User: The target is CTO1 family protein C17G9.12c from Schizosaccharomyces pombe.

Target sequence: MLYIVDFDETITTYDTIHLLAEAVNKPEEWSVISDKYWQEYLAWREALPHSTTLTSYLPLLGGSRYLEEASIKRIEKSQYFSGLSEGALDNIVQLITLRAGFVEFINALVPDLRVSKTIFHVLSVNWSARVIEQTLLHHTDLTADLLCVHANDFDFDTSTNTTNGRILARNASSLLMNSTDKVREFRRIVQTDAVSSPLNVVYIGDSPTDFGCLQISPISILMRSNQKYYDILSRFEDVQLVDISEFPVQKAVPGKKIIYTCSDWCAIQKAFLA

Starting nanobody: QWQLVESGGGLVQAGGSLRLSCTASGFTFSNYAMGWYRQTAGNEREWVAFIGTAGDTTYADSVKGRFTISRDNAKNTVYLQMNSLKPEDTAVYYCATHRYYGSKSYFDYWGQGTPVTVSS

Reply: All structures and binding effects discussed here are predicted rather than measured.

User: Does Ser105Lys in the binder's CDR3 improve complementarity with the target?

Reply: No, predicted binding worsens. Serine only grazes the target's Trp38 and Tyr229, while lysine lies against Tyr37 and forms a salt bridge with Glu68. Binder Phe107 loses its contact with target Trp38, which may offset that gain. The starting design remains the incumbent.

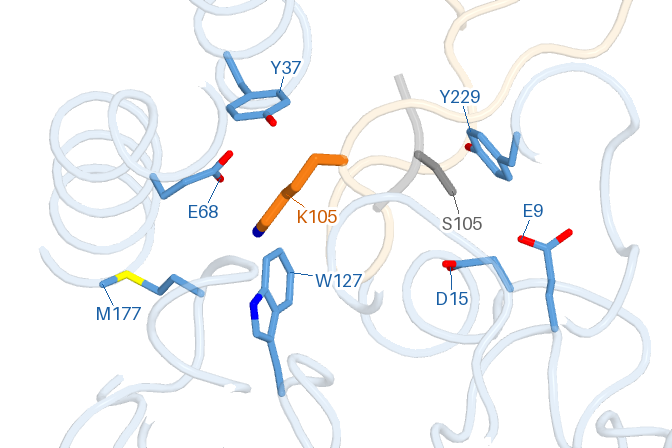
Ser105Lys, with the old side chain gray, the new one orange, and target residues including Tyr37 and Glu68 blue. Only one of the repeated predictions is pictured each time, with dashes for its possible hydrogen bonds; the text counts only contacts that most of the models share.

User: Are Gly35Ala in CDR1 and Lys104Gly in CDR3 tolerated without loss of affinity?

Reply: Yes, and predicted affinity even improves, so both carry forward. Ala35 adds contact with target Trp38. Position 104 gives up salt bridges to target Asp6 and Asp206, but the binder shifts and gains hydrogen bonds to target Ser31 and Ser34. Glycine may let the loop settle better, though neither swap is tested alone.

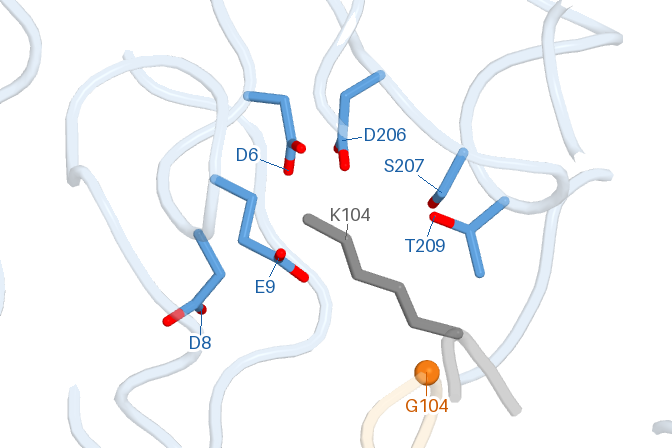
Lys104Gly beside target Asp6, Asp8 and Asp206.

User: Could Tyr106His and Phe107Tyr in CDR3 cost the binder some of its grip?

Reply: No, the modelled grip stays about as before. As the pose shifts, position 106 trades target Tyr37 for Trp38, Tyr41 and Tyr229, and position 107 trades His18 for Tyr14 while keeping Asp15. The exchanges seem to balance, and the incumbent stays.

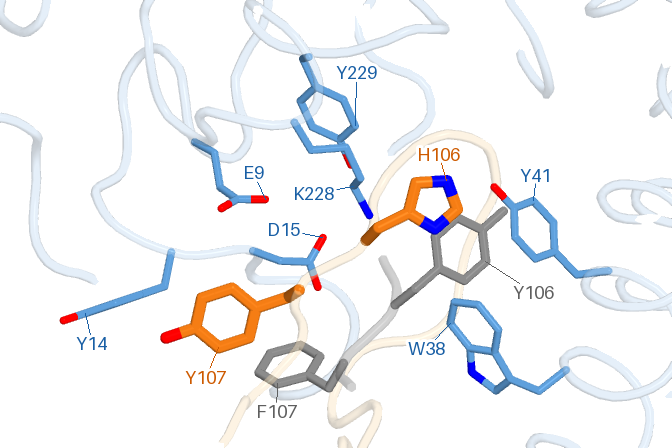
Tyr106His and Phe107Tyr with target Tyr14, Asp15, Trp38 and Tyr41.

User: Do Ala35Gly, Tyr101His and Gly104Trp improve the fit?

Reply: No, computed binding worsens, and none is kept. Position 35 loses target Trp38, and CDR3 position 101 leaves target His18 and Trp30 for Asp15. Bulky Trp104 reaches target Trp44, Leu61, Pro208 and Tyr229 in a shifted pose, apparently without repaying those losses.

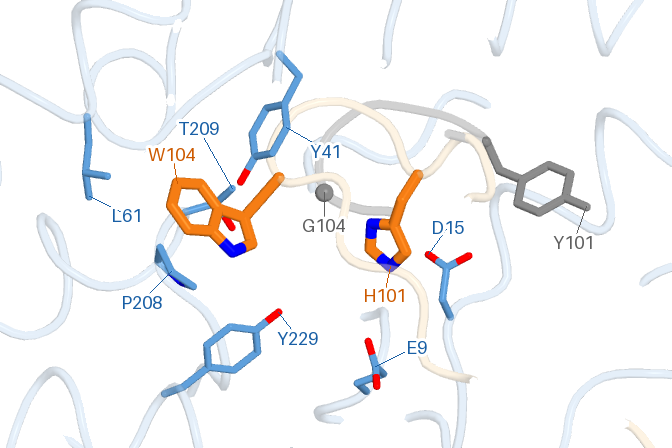
Gly104Trp and Tyr101His with target Asp15, Leu61, Pro208 and Tyr229.

User: Is Ser103Pro in CDR3 tolerated without loss of affinity?

Reply: Yes, and affinity is even predicted to improve, making this the incumbent. Serine hydrogen-bonds to target Glu68 and touches Val125 and Met177. Proline gives up that bond and nestles against Glu68, Val125 and Trp127, while binder Tyr100 also gains contact with Glu68. The ring probably suits this partly nonpolar patch and may stiffen the loop.

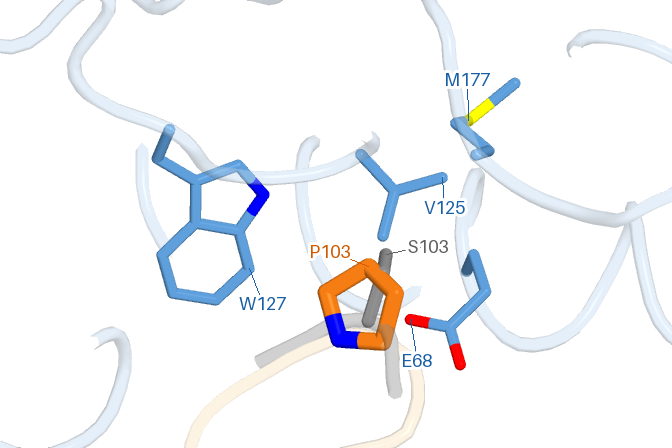
Ser103Pro among target Glu68, Val125, Trp127 and Met177.

User: Could Thr53Asn in CDR2, with His98Tyr and Gly102Ile in CDR3, weaken the binder's hold?

Reply: Yes, the predicted grip loosens greatly, so the incumbent stands. Asn53 keeps a backbone hydrogen bond to target Asp35 but loses threonine's other contacts with Asp35 and Ser31. Position 98 still meets target Trp38, and Ile102 reaches Asp15 and Tyr37. The pose shifts, and binder Arg99 and Tyr100 lose hydrogen bonds. No single swap can be blamed.

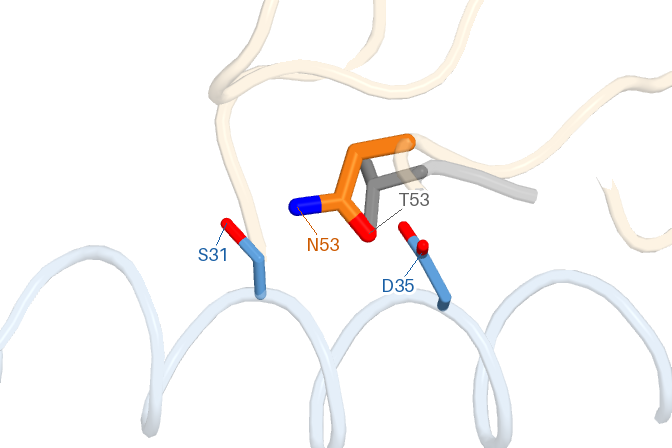
Thr53Asn beside target Ser31 and Asp35.

User: Do Ala35Gly and the framework swap Asp61Lys improve complementarity?

Reply: No, predicted binding is essentially unchanged, and neither is kept. Lys61 makes a backbone hydrogen bond to target Glu46, which aspartate only brushes, but binder Tyr100 loses contact with target Glu68. Ala35 has no lasting target contact in this incumbent, so its methyl group may matter little.

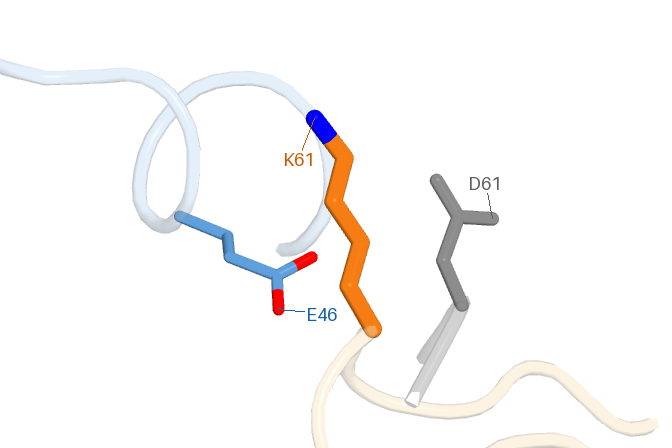
Asp61Lys beside target Glu46.

User: Is Asp61Lys with Gly104Asn tolerated without loss of affinity?

Reply: No, computed affinity falls, and both are dropped. Lys61 only skims target Glu46. Unlike glycine, Asn104 hydrogen-bonds to target Ser207 and Thr209, but the pose shifts and the binder loses bonds from its Asn31 and Arg99 to target Ser31. A side chain at 104 may pull the loop out of a better arrangement.

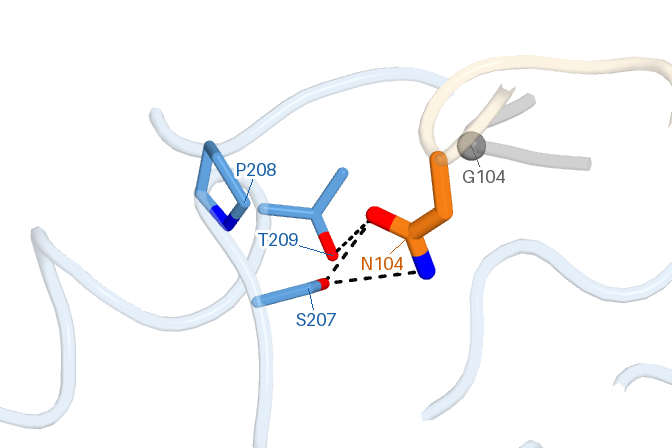
Gly104Asn with target Ser207, Pro208 and Thr209.

User: Could Asp61Lys, Tyr106His and Phe107Trp cost some grip?

Reply: No, the expected grip stays about the same, and so the incumbent remains. Lys61 bonds through its backbone to target Glu46. His106 keeps tyrosine's contacts with target Tyr37 and Trp38 and adds Tyr41, while Trp107 keeps His18 and adds a hydrogen bond to Asp15. Binder Tyr100 loses target Glu68, but the contacts don't clearly explain the lack of gain.

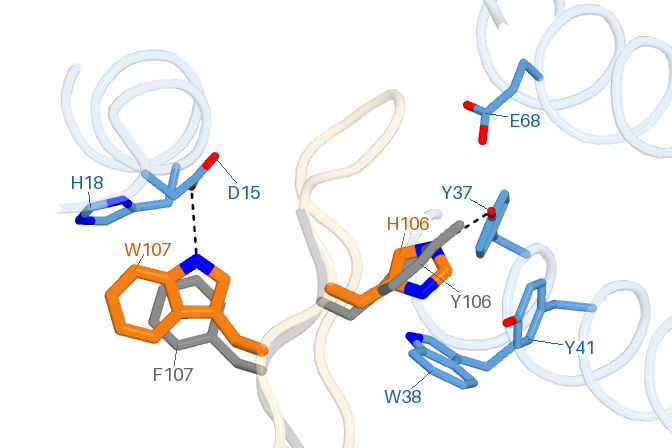
Tyr106His and Phe107Trp with target Asp15, His18, Tyr37 and Tyr41.

User: Do Asp61Lys, Tyr106His, Phe107Tyr and the CDR3 swap Asp108Glu improve the fit?

Reply: Yes, predicted binding improves slightly, and all four carry forward. Lys61 and His106 make the same contacts as in the previous round. Tyr107 stays against target His18 and hydrogen-bonds to both it and Asp15, plausibly through the hydroxyl that phenylalanine lacks. Glu108 touches target Trp38, as aspartate does. The credit belongs to the combination.

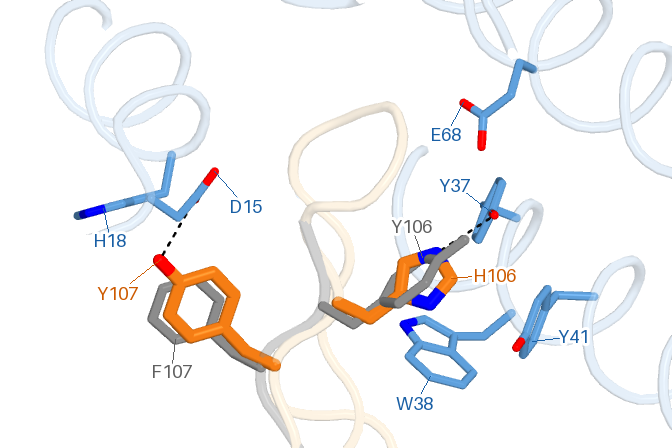
Tyr106His and Phe107Tyr with target Asp15, His18, Tyr37 and Tyr41.

User: Are Asp56His in CDR2, plus Tyr100Val and Pro103Arg in CDR3, tolerated without loss of affinity?

Reply: No, predicted affinity drops sharply, and the incumbent stays. Tyr100 sits against target Trp30, Tyr37, Trp38 and Trp127 and hydrogen-bonds to Glu68 and Ser71. Valine keeps the backbone bonds to Trp30 and Ser34 but loses that network. In the shifted pose, Arg103 forms a salt bridge with target Glu68 and His56 bonds to Asp35. Losing the aromatic ring is a likely cause, though it is not isolated.

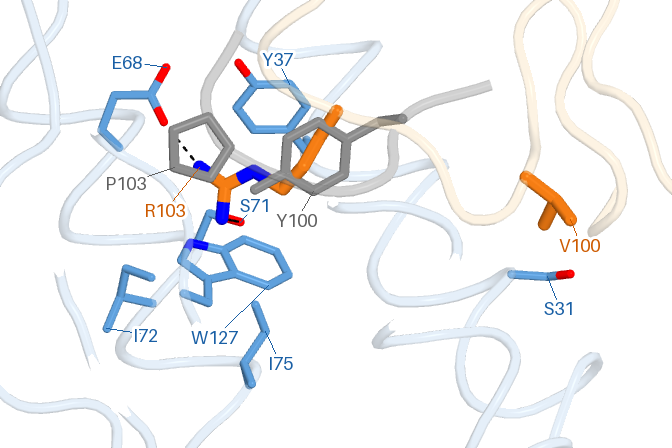
Tyr100Val and Pro103Arg near target Tyr37, Glu68, Ser71 and Trp127, with the old binder laid onto the new pose.

User: Could Tyr101Leu cost the binder some grip?

Reply: Yes, the modelled grip loosens, so tyrosine stays. It rests on target His18, Ala21 and Trp30, whereas leucine lands on Tyr37, Trp38 and Tyr41 as the pose changes. Binder Asn31 and Arg99 lose hydrogen bonds too, suggesting that tyrosine's broad ring helps hold the loop in place.

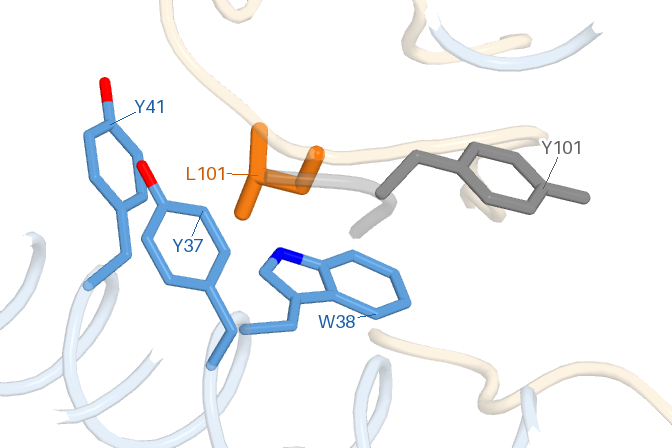
Tyr101Leu near target Tyr37, Trp38 and Tyr41, with the old binder laid onto the new pose.

User: Do Tyr107Phe, Glu108Gln and Tyr109His in CDR3 improve complementarity?

Reply: No, computed binding is about the same, and none is kept. Phe107 touches target Asp15 and His18 without the hydrogen bonds, Gln108 still meets Trp38, and neither residue at 109 engages the target steadily. The hydroxyl at 107 and the charge at 108 therefore look dispensable.

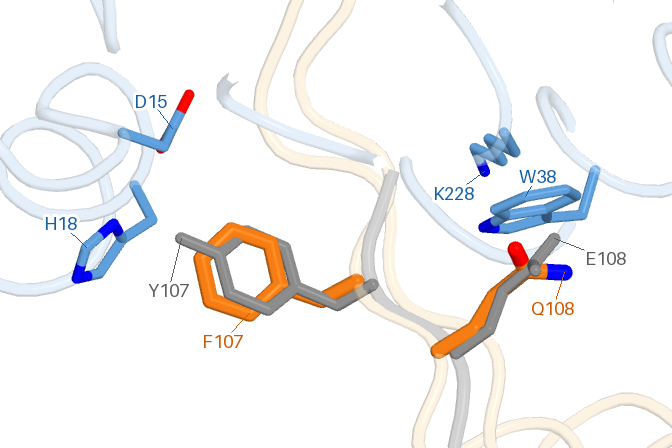
Tyr107Phe and Glu108Gln with target Asp15, His18 and Trp38.

User: Are Ala35Ser and Glu108Asp tolerated without loss of affinity?

Reply: No, affinity is predicted to fall, so the incumbent holds. Ser35 grazes target Leu42, where alanine has no steady contact, and Asp108 retains Trp38. The cost may be indirect, since binder Tyr100 loses its packing against target Trp30 and Trp127 and its bond to Ser71.

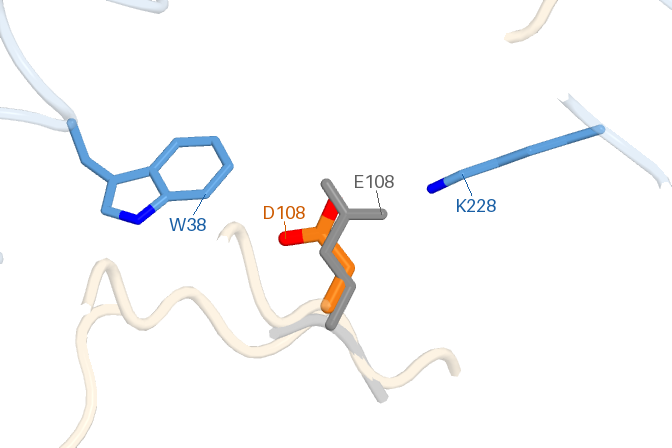
Glu108Asp with target Trp38 and Lys228.

User: Which design comes out best, and what does this target want from a binder?

Reply: The best carries Gly35Ala, Asp61Lys, Ser103Pro, Lys104Gly, Tyr106His, Phe107Tyr and Asp108Glu. It is predicted to bind far better than the start, with a confidently modelled interface.

Final sequence: QWQLVESGGGLVQAGGSLRLSCTASGFTFSNYAMAWYRQTAGNEREWVAFIGTAGDTTYAKSVKGRFTISRDNAKNTVYLQMNSLKPEDTAVYYCATHRYYGPGSHYEYWGQGTPVTVSS

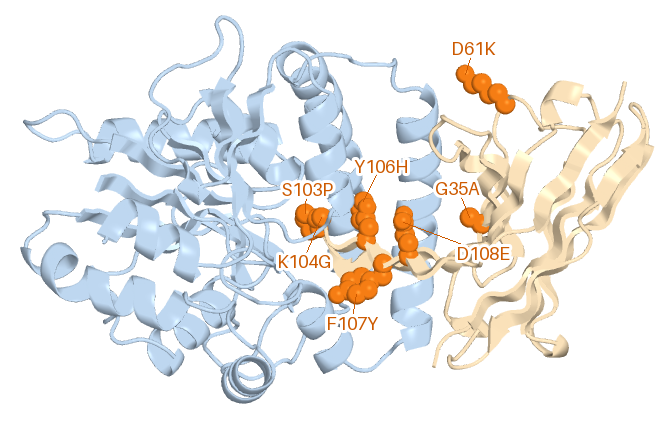
The final complex, with the target pale blue, the binder pale orange and the changed side chains as orange spheres.

The predictions favor tyrosines at binder positions 100 and 101, the first among the target's Trp30, Tyr37, Trp38 and Trp127, the second against His18, Ala21 and Trp30. They also favor proline at 103 and glycine at 104. Positions 106 and 107 accept several aromatic side chains. Outside CDR3, the design retains Thr53 against target Ser31 and Asp35, while the aromatic Trp47 and Phe50, never varied, cover target Leu42.

The predictions argue against lysine at 105, leucine at 101, and combinations that shrink Tyr100 or enlarge Gly102 or Gly104. A new salt bridge or hydrogen bond is no assurance of gain, especially if it comes with losses in the contacts of binder Arg99 and Tyr100.